Engineer: The target is a STAS domain-containing protein from Streptomyces, possibly just one domain of it, and the binder is a 74-residue minibinder.

Target sequence: MKDDRQSRPTDIPPGMTVLRLRGDLDFEDATSMAEAVRGALGENPSVLAVDVSSVTFADSSMLRVLVETQQHMEDRAGVMVLVGPITPPMRRLLEITATDQLFTIAEDMSQATTVRWPRGAPEDQHRER

Starting binder: MTEEERRKRRIKKILLFAALLLIELIRRRRRRGMRRAERRAERLYRYLEDTPPDEIDYDEVIERIREIIREIIR

Predicted structure:
């Protein structure tokens, strides 16, 4: 009855690349993560969806890779979207560093694939200052 | 060393890393008007470096990080 393939990446919009991360992501795994990110960026996506819903450990090395990846997407006028549900260790890392506001976050993959994400900025194209 | 002291040392290391990351991010952007954000991030780094974990005002640090990030993503 359950159809895992139906509720997963089979409905990926054009221009979106999905990168799934899972397990313990620590300093030793940061190089592998960076390589996976580089491969995903090579597809020239306008939206890079990074699925963190299965991450069981996260540290500062992961945060660095995510921030660098987001900067790269912004440089090409795209967007990086972190796809939840955000796990407790990931949430703790983002809260401790106050970097949650740096990222565009989707509640789950369904939202990530159905919402039109704004380019270049998380949510607000108009700046007042 | 107590568990609380150990935790605060770990949190301070994470915050130091976050401050360095902000400095790097600001420098990569190279936009006009980023010098203020850079100086604020550098002052934050120095404050964290020079302040023992038990004396750090964590709420204030979080607020300063938020302000710097808002300037970066503006």
């Amino acid at each position: 009855m359950k159809d895992d393939r139906q509720s997963r990446p089979t409905d990926i919009p054009p221009g979106m690349t999905v990168l799934r991360l899972r397990g313990d992501l620590d300093f030793e795994d940061a190089t592998s993560m960076a390589e996976a990110v580089r491969g995903a960026l090579g597809e020239n996506p306008s939206v890079l969806a990074v699925d963190v819903s299965s991450v069981t450990f996260a540290d500062s090395s992961m945060l660095r890779v995510l921030v660098e990846t987001q900067q790269h997407m912004e440089d090409r006028a795209g967007v990086m979207v972190l796809v939840g549900p955000i796990t407790p260790p990931m949430r703790r890392l983002l809260e401790i560093t106050a970097t949650d506001q740096l990222f565009t976050i989707a509640e789950d993959m369904s939202q990530a694939t159905t919402v039109r994400w704004p380019r270049g900025a998380p949510e607000d194209q108009h700046r007042e200052r | 060393m107590t568990e609380e002291e150990r935790r605060k040392r770990r949190i301070k290391k994470i915050l130091l890393f976050a401050a360095l990351l902000l400095i790097e991010l600001i420098r990569r952007r190279r936009r006009r008007g980023m010098r203020r954000a850079e100086r604020r991030a550098e002052r934050l780094y120095r404050y964290l470096e020079d302040t023992p974990p038990d004396e750090i005002d964590y709420d204030e640090v979080i607020e300063r990080i938020r302000e710097i990030i808002r300037e970066i993503i503006r």

What does the site look like?

Analyst: It is mostly helical, taking in the target's Ser60 to Glu74 and Arg92 to Leu102, and mixes hydrophobic, polar and charged side chains. The binder faces it with its first and third helices. All structures and binding outcomes here come from computed interfaces, not measurements.

Engineer: What happens with p.Arg74Asp, at the binder's C-terminus?

Analyst: The modelled interaction gets much weaker. Arg74 only grazes the target's Arg127, and the variant has no reliable docked position. So faint a contact does not explain the drop.

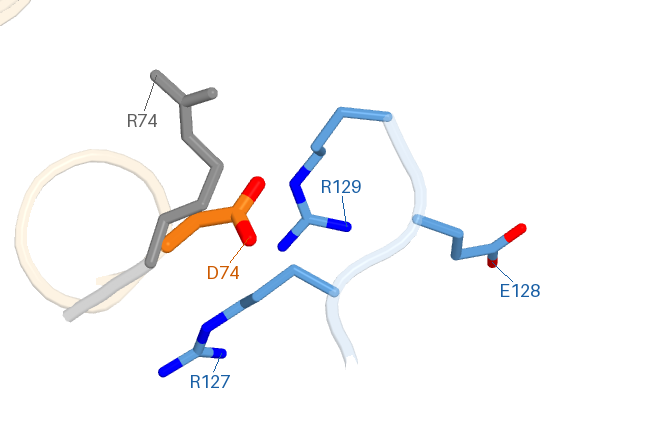
The p.Arg74Asp variant overlaid on the earlier pose near target Arg127, Glu128 and Arg129, with the old side chain gray, the new one orange and target residues blue. Each close-up shows one of several predicted models, with close polar atoms joined by dashes; the text follows the consensus of the predictions, so the two can differ.

Engineer: And p.Ile73Tyr, next door in the third helix?

Analyst: That weakens the modelled interaction. Ile73 has a backbone hydrogen bond with the target's Arg127, while the tyrosine variant cannot be placed with confidence. Tyrosine has the same backbone, so the cause is unclear.

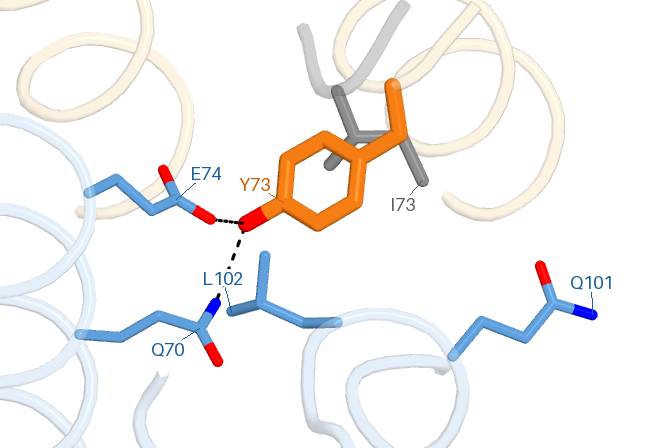
The p.Ile73Tyr mutation with target Gln70, Glu74, Gln101 and Leu102.

Engineer: How does p.Leu21Lys fare, in the first helix?

Analyst: It makes the modelled interaction far weaker. Leu21 rests against the target's Leu63 and Arg64, and with lysine the pose becomes uncertain. A positive charge probably suits neither the hydrophobic leucine nor the like-charged arginine.

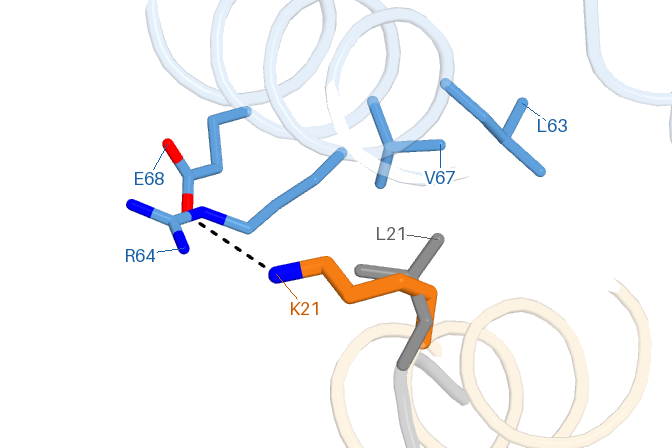
The p.Leu21Lys mutation with target Leu63, Arg64, Val67 and Glu68.

Engineer: What about p.Ile69Asp, in the third helix?

Analyst: The modelled interaction weakens sharply, so the starting design remains the current lead. Ile69 nestles against the target's Thr99, Gln101 and Leu102, whereas the variant finds no convincing pose. Aspartate likely gives up hydrophobic packing and is costly to shield from water.

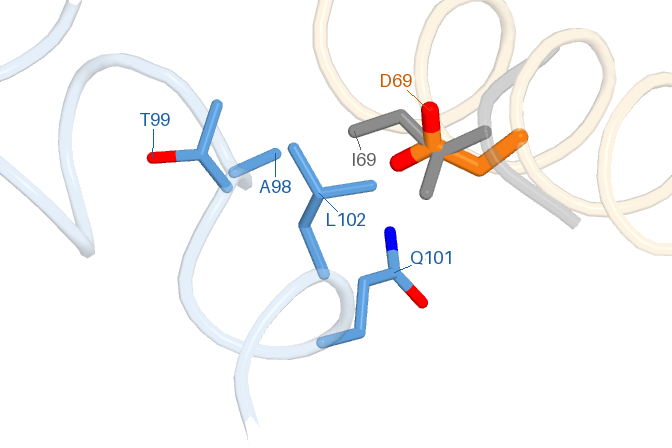
The p.Ile69Asp variant overlaid on the earlier pose, with target Ala98, Thr99, Gln101 and Leu102.

Engineer: What does p.Phe17Glu do, in the first helix?

Analyst: The modelled interaction gets much stronger, and this variant becomes the current lead. Phe17 lies against the target's Ser60 and Arg64. Glutamate keeps the serine contact and forms a salt bridge with Arg64, suggesting that this polar spot prefers an opposite charge to an aromatic ring.

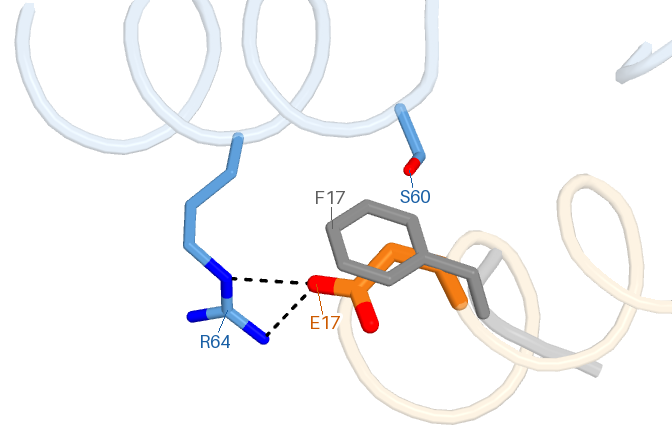
The p.Phe17Glu mutation with target Ser60 and Arg64.

Engineer: Two turns along that helix, what comes of p.Leu25Phe?

Analyst: A much weaker modelled interaction. In the current lead, Leu25 only brushes the target's Gln71 and Leu102. Phenylalanine settles against Leu102, and the binder's Glu24 is no longer close to the like-charged target Glu68. Both sound helpful, so the contacts leave the loss unexplained.

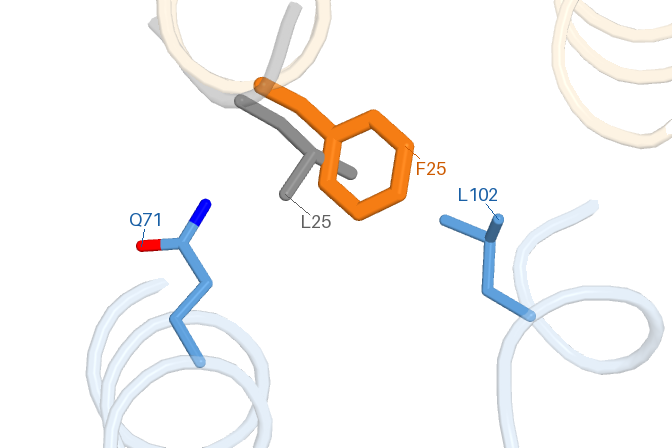
The p.Leu25Phe mutation with target Gln71 and Leu102.

Engineer: How about p.Ile62Leu, in the third helix?

Analyst: It strengthens the modelled interaction and joins Glu17 in the current lead. Isoleucine contacts the target's Ile96, while leucine contacts Thr97. The two are equal in size but branch differently, so leucine may fit this surface better. It also generally favors helices more.

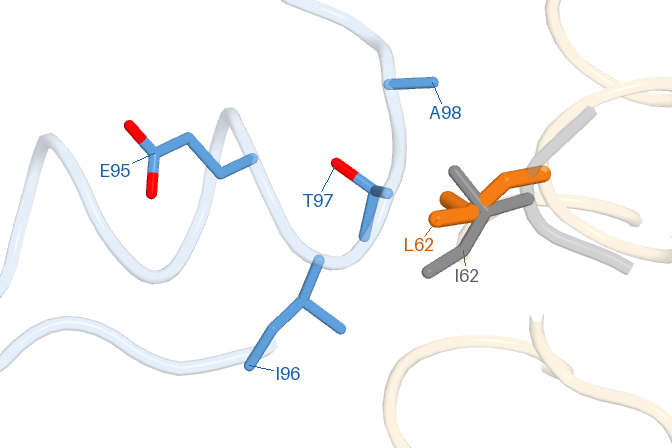
The p.Ile62Leu mutation with target Glu95, Ile96, Thr97 and Ala98.

Engineer: What is the effect of p.Glu17Met?

Analyst: The modelled interaction becomes far weaker. Methionine still touches the target's Ser60 but cannot make glutamate's salt bridge with Arg64, which points to the charge as the useful feature.

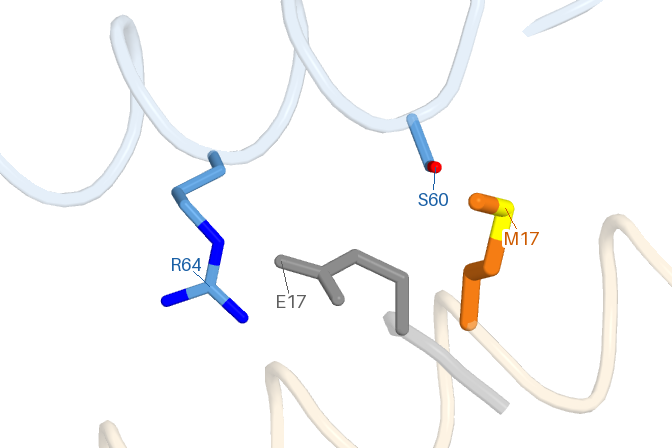
The p.Glu17Met mutation with target Ser60 and Arg64.

Engineer: And p.Glu17Leu?

Analyst: Here too the modelled interaction is much weaker. Glutamate's contacts with the target's Ser60 and Arg64 give way to an uncertain pose, plausibly because leucine offers the arginine no charged partner.

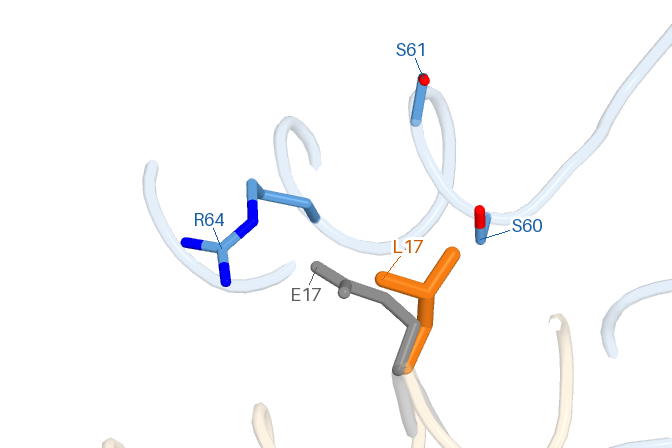
The p.Glu17Leu variant overlaid on the earlier pose, with target Ser60, Ser61 and Arg64.

Engineer: Where does p.Leu21Ala leave things?

Analyst: With a greatly weakened modelled interaction. Leu21 spans the target's Leu63, Arg64 and Val67, but alanine reaches only Val67. The binder's Glu24 also leaves the vicinity of target Glu68, without rescuing the variant. Together with the lysine result, this suggests position 21 needs both bulk and hydrophobicity.

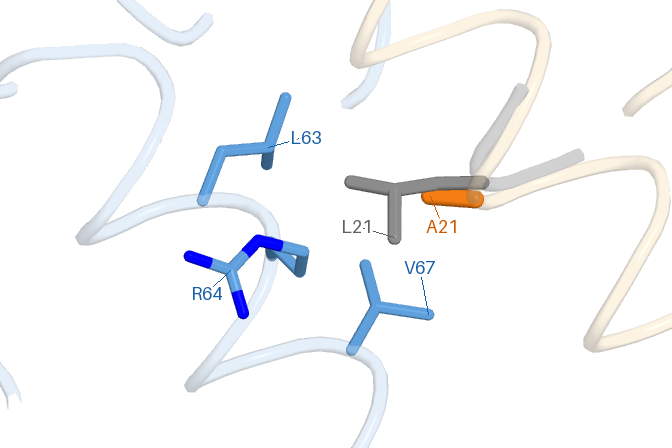
The p.Leu21Ala mutation with target Leu63, Arg64 and Val67.

Engineer: What does p.Leu25Arg give?

Analyst: The modelled interaction gets stronger, and the current lead now carries Glu17, Arg25 and Leu62. Leucine leans on the target's Gln71. Arginine lies along Gln70, hydrogen-bonds to Gln70 and Gln71, and forms a salt bridge with Glu74. The binder's Arg66 also gains contact with target Ala98. A long, positive hydrogen-bond donor seems well matched to these amides and the acid beside them.

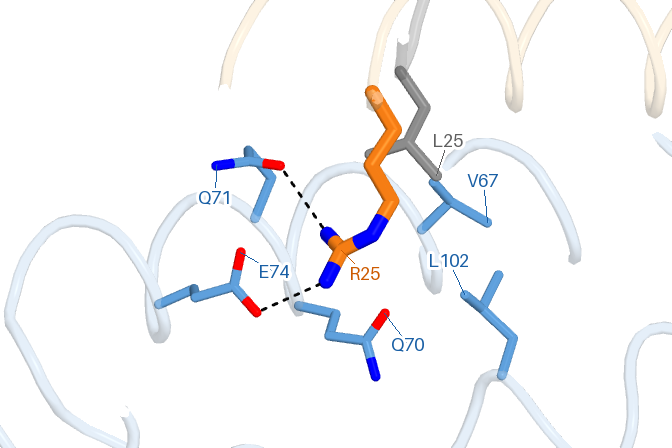
The p.Leu25Arg mutation with target Val67, Gln70, Gln71, Glu74 and Leu102.

Engineer: How does p.Ile73Tyr behave in this background?

Analyst: The modelled interaction is essentially unchanged, so Ile73 stays. Isoleucine scarcely meets the target's Gln101, while tyrosine hydrogen-bonds to the Leu102 backbone and sits against Leu102 and Pro122. The binder's Leu22 also reaches Leu102, and its Arg29 touches Pro122 and pairs with Glu123. Extra contacts need not improve predicted binding, and a mutation that hurts one design can be neutral in another.

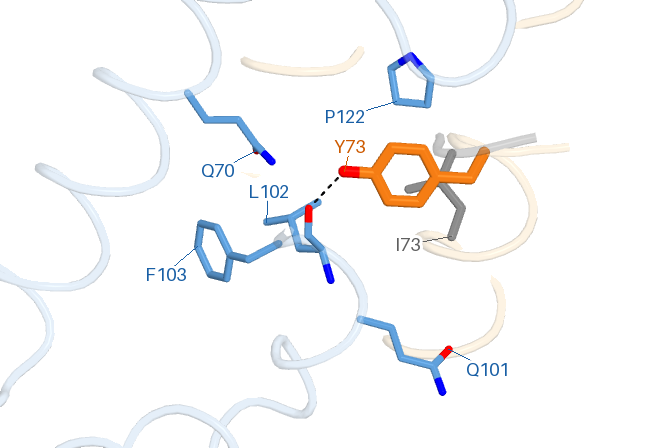
The p.Ile73Tyr mutation with target Gln70, Gln101, Leu102, Phe103 and Pro122.

Engineer: What follows from p.Glu17Tyr?

Analyst: A far weaker modelled interaction. Tyrosine touches the target's Ser60 and Arg64 and hydrogen-bonds to the arginine, but a neutral hydroxyl apparently cannot replace the salt bridge. The binder's Leu62 and Arg66 also lose their contacts with target Thr97 and Ala98, respectively.

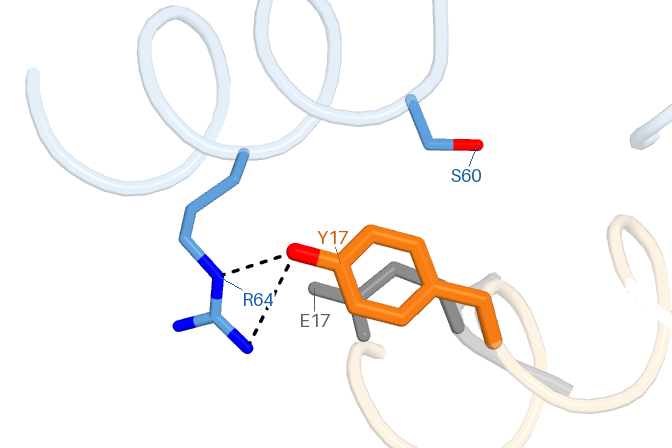
The p.Glu17Tyr mutation with target Ser60 and Arg64.

Engineer: What about p.Arg7Asp, early in the first helix?

Analyst: The modelled interaction stays about level, and the current lead keeps Arg7. That arginine sits near the target's like-charged Arg92, while aspartate makes no consistent target contact. Any repulsion there seems to cost little.

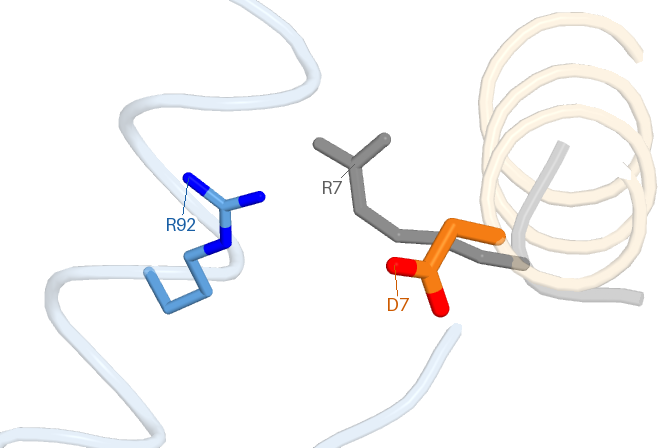
The p.Arg7Asp mutation with target Arg92.

Engineer: And p.Leu15Val, in the same helix?

Analyst: It leaves the modelled interaction much weaker. Leu15 lightly touches the target's Ile96 and Thr97, and valine only skims Ile96. The binder's Ile14 gains contact with Ile96, but its Arg25 loses the packing on Gln70 and the hydrogen bond to Gln71, and its Arg66 leaves Ala98. The shorter, less helix-friendly valine may shift how the binder sits.

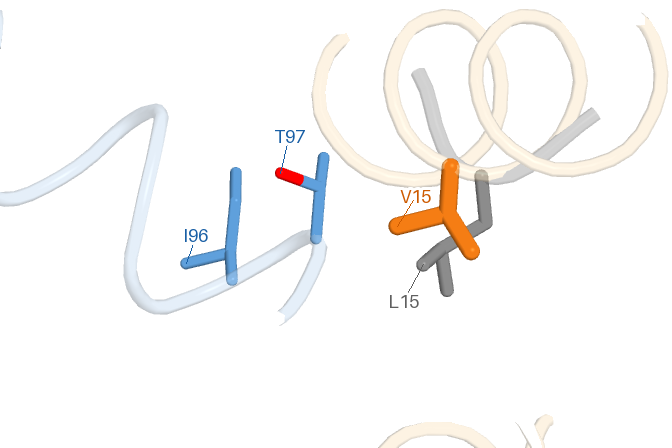
The p.Leu15Val mutation with target Ile96 and Thr97.

Engineer: How does p.Arg25Ser compare with the current lead?

Analyst: Its modelled interaction is weaker. Serine keeps a hydrogen bond to the target's Gln71 but loses arginine's links to Gln70 and Glu74, presumably for lack of length and charge. The binder's Glu17 also trades its salt bridge with Arg64 for a hydrogen bond to Ser60, so the loss may not be purely local.

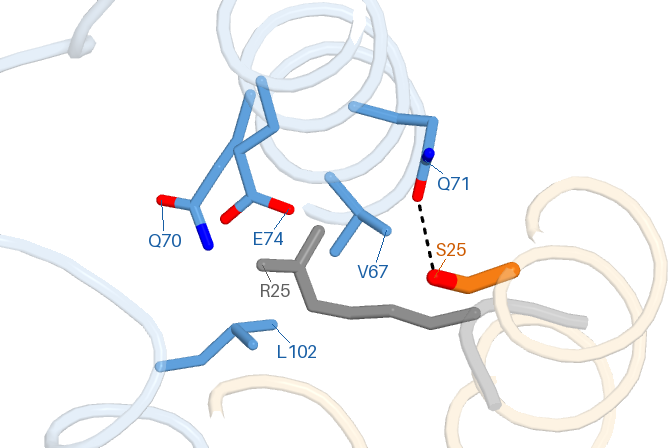
The p.Arg25Ser mutation with target Val67, Gln70, Gln71, Glu74 and Leu102.

Engineer: What does p.Glu17Met do with Arg25 present?

Analyst: Once again the modelled interaction weakens greatly. Methionine lies against the target's Ser60 and Arg64, without the salt bridge. The binder's Arg25 picks up Leu102 but loses its packing on Gln70 and its hydrogen bond to Gln71. Merely touching Arg64 appears insufficient in this background.

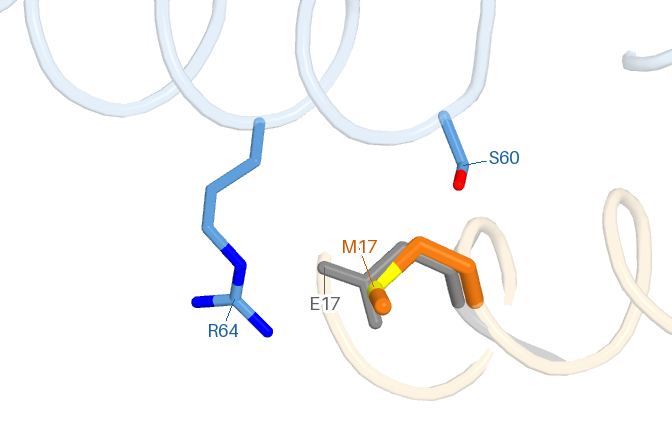
The p.Glu17Met mutation with target Ser60 and Arg64.

Engineer: Which design comes out best overall?

Analyst: The one carrying p.Phe17Glu/p.Leu25Arg/p.Ile62Leu. Its modelled interaction is much stronger than the starting design's, and its interface is predicted with confidence.

Final binder: MTEEERRKRRIKKILLEAALLLIERIRRRRRRGMRRAERRAERLYRYLEDTPPDEIDYDEVLERIREIIREIIR

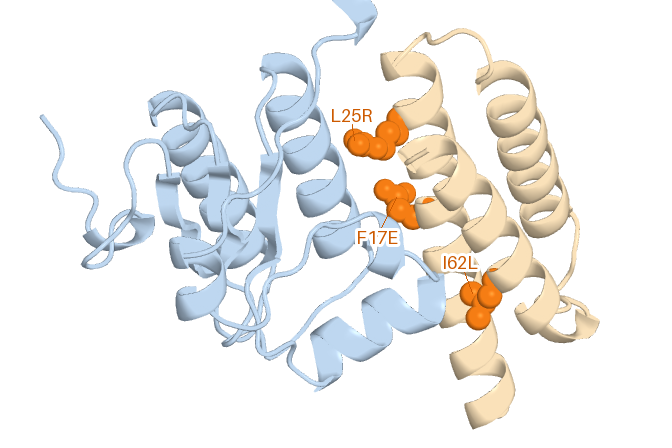
The whole final complex, with the target pale blue, the binder pale orange and the side chains of p.Phe17Glu/p.Leu25Arg/p.Ile62Leu as orange spheres.

Engineer: So what does this target want from a binder?

Analyst: The predictions favor hydrophobic packing flanked by matched charges. On the binder's first helix, that means glutamate at 17 facing the target's Arg64, leucine at 21 covering Leu63, Arg64 and Val67, and arginine at 25 reaching Gln70, Gln71 and Glu74. On the third helix, they favor leucine at 62 against the target's Thr97 and Ala98, and isoleucine at 69 against Thr99, Gln101 and Leu102. The binder's Ala18 and Ile65 add packing, and its Glu24 and Arg29 add salt bridges, though no variant tests these.

The predictions argue against uncharged replacements at binder position 17, lysine or alanine at 21, phenylalanine or serine at 25, and aspartate at 69. They also favor keeping Leu15 and Arg74 despite their faint contacts, while aspartate at 7 and tyrosine at 73 offer no predicted gain.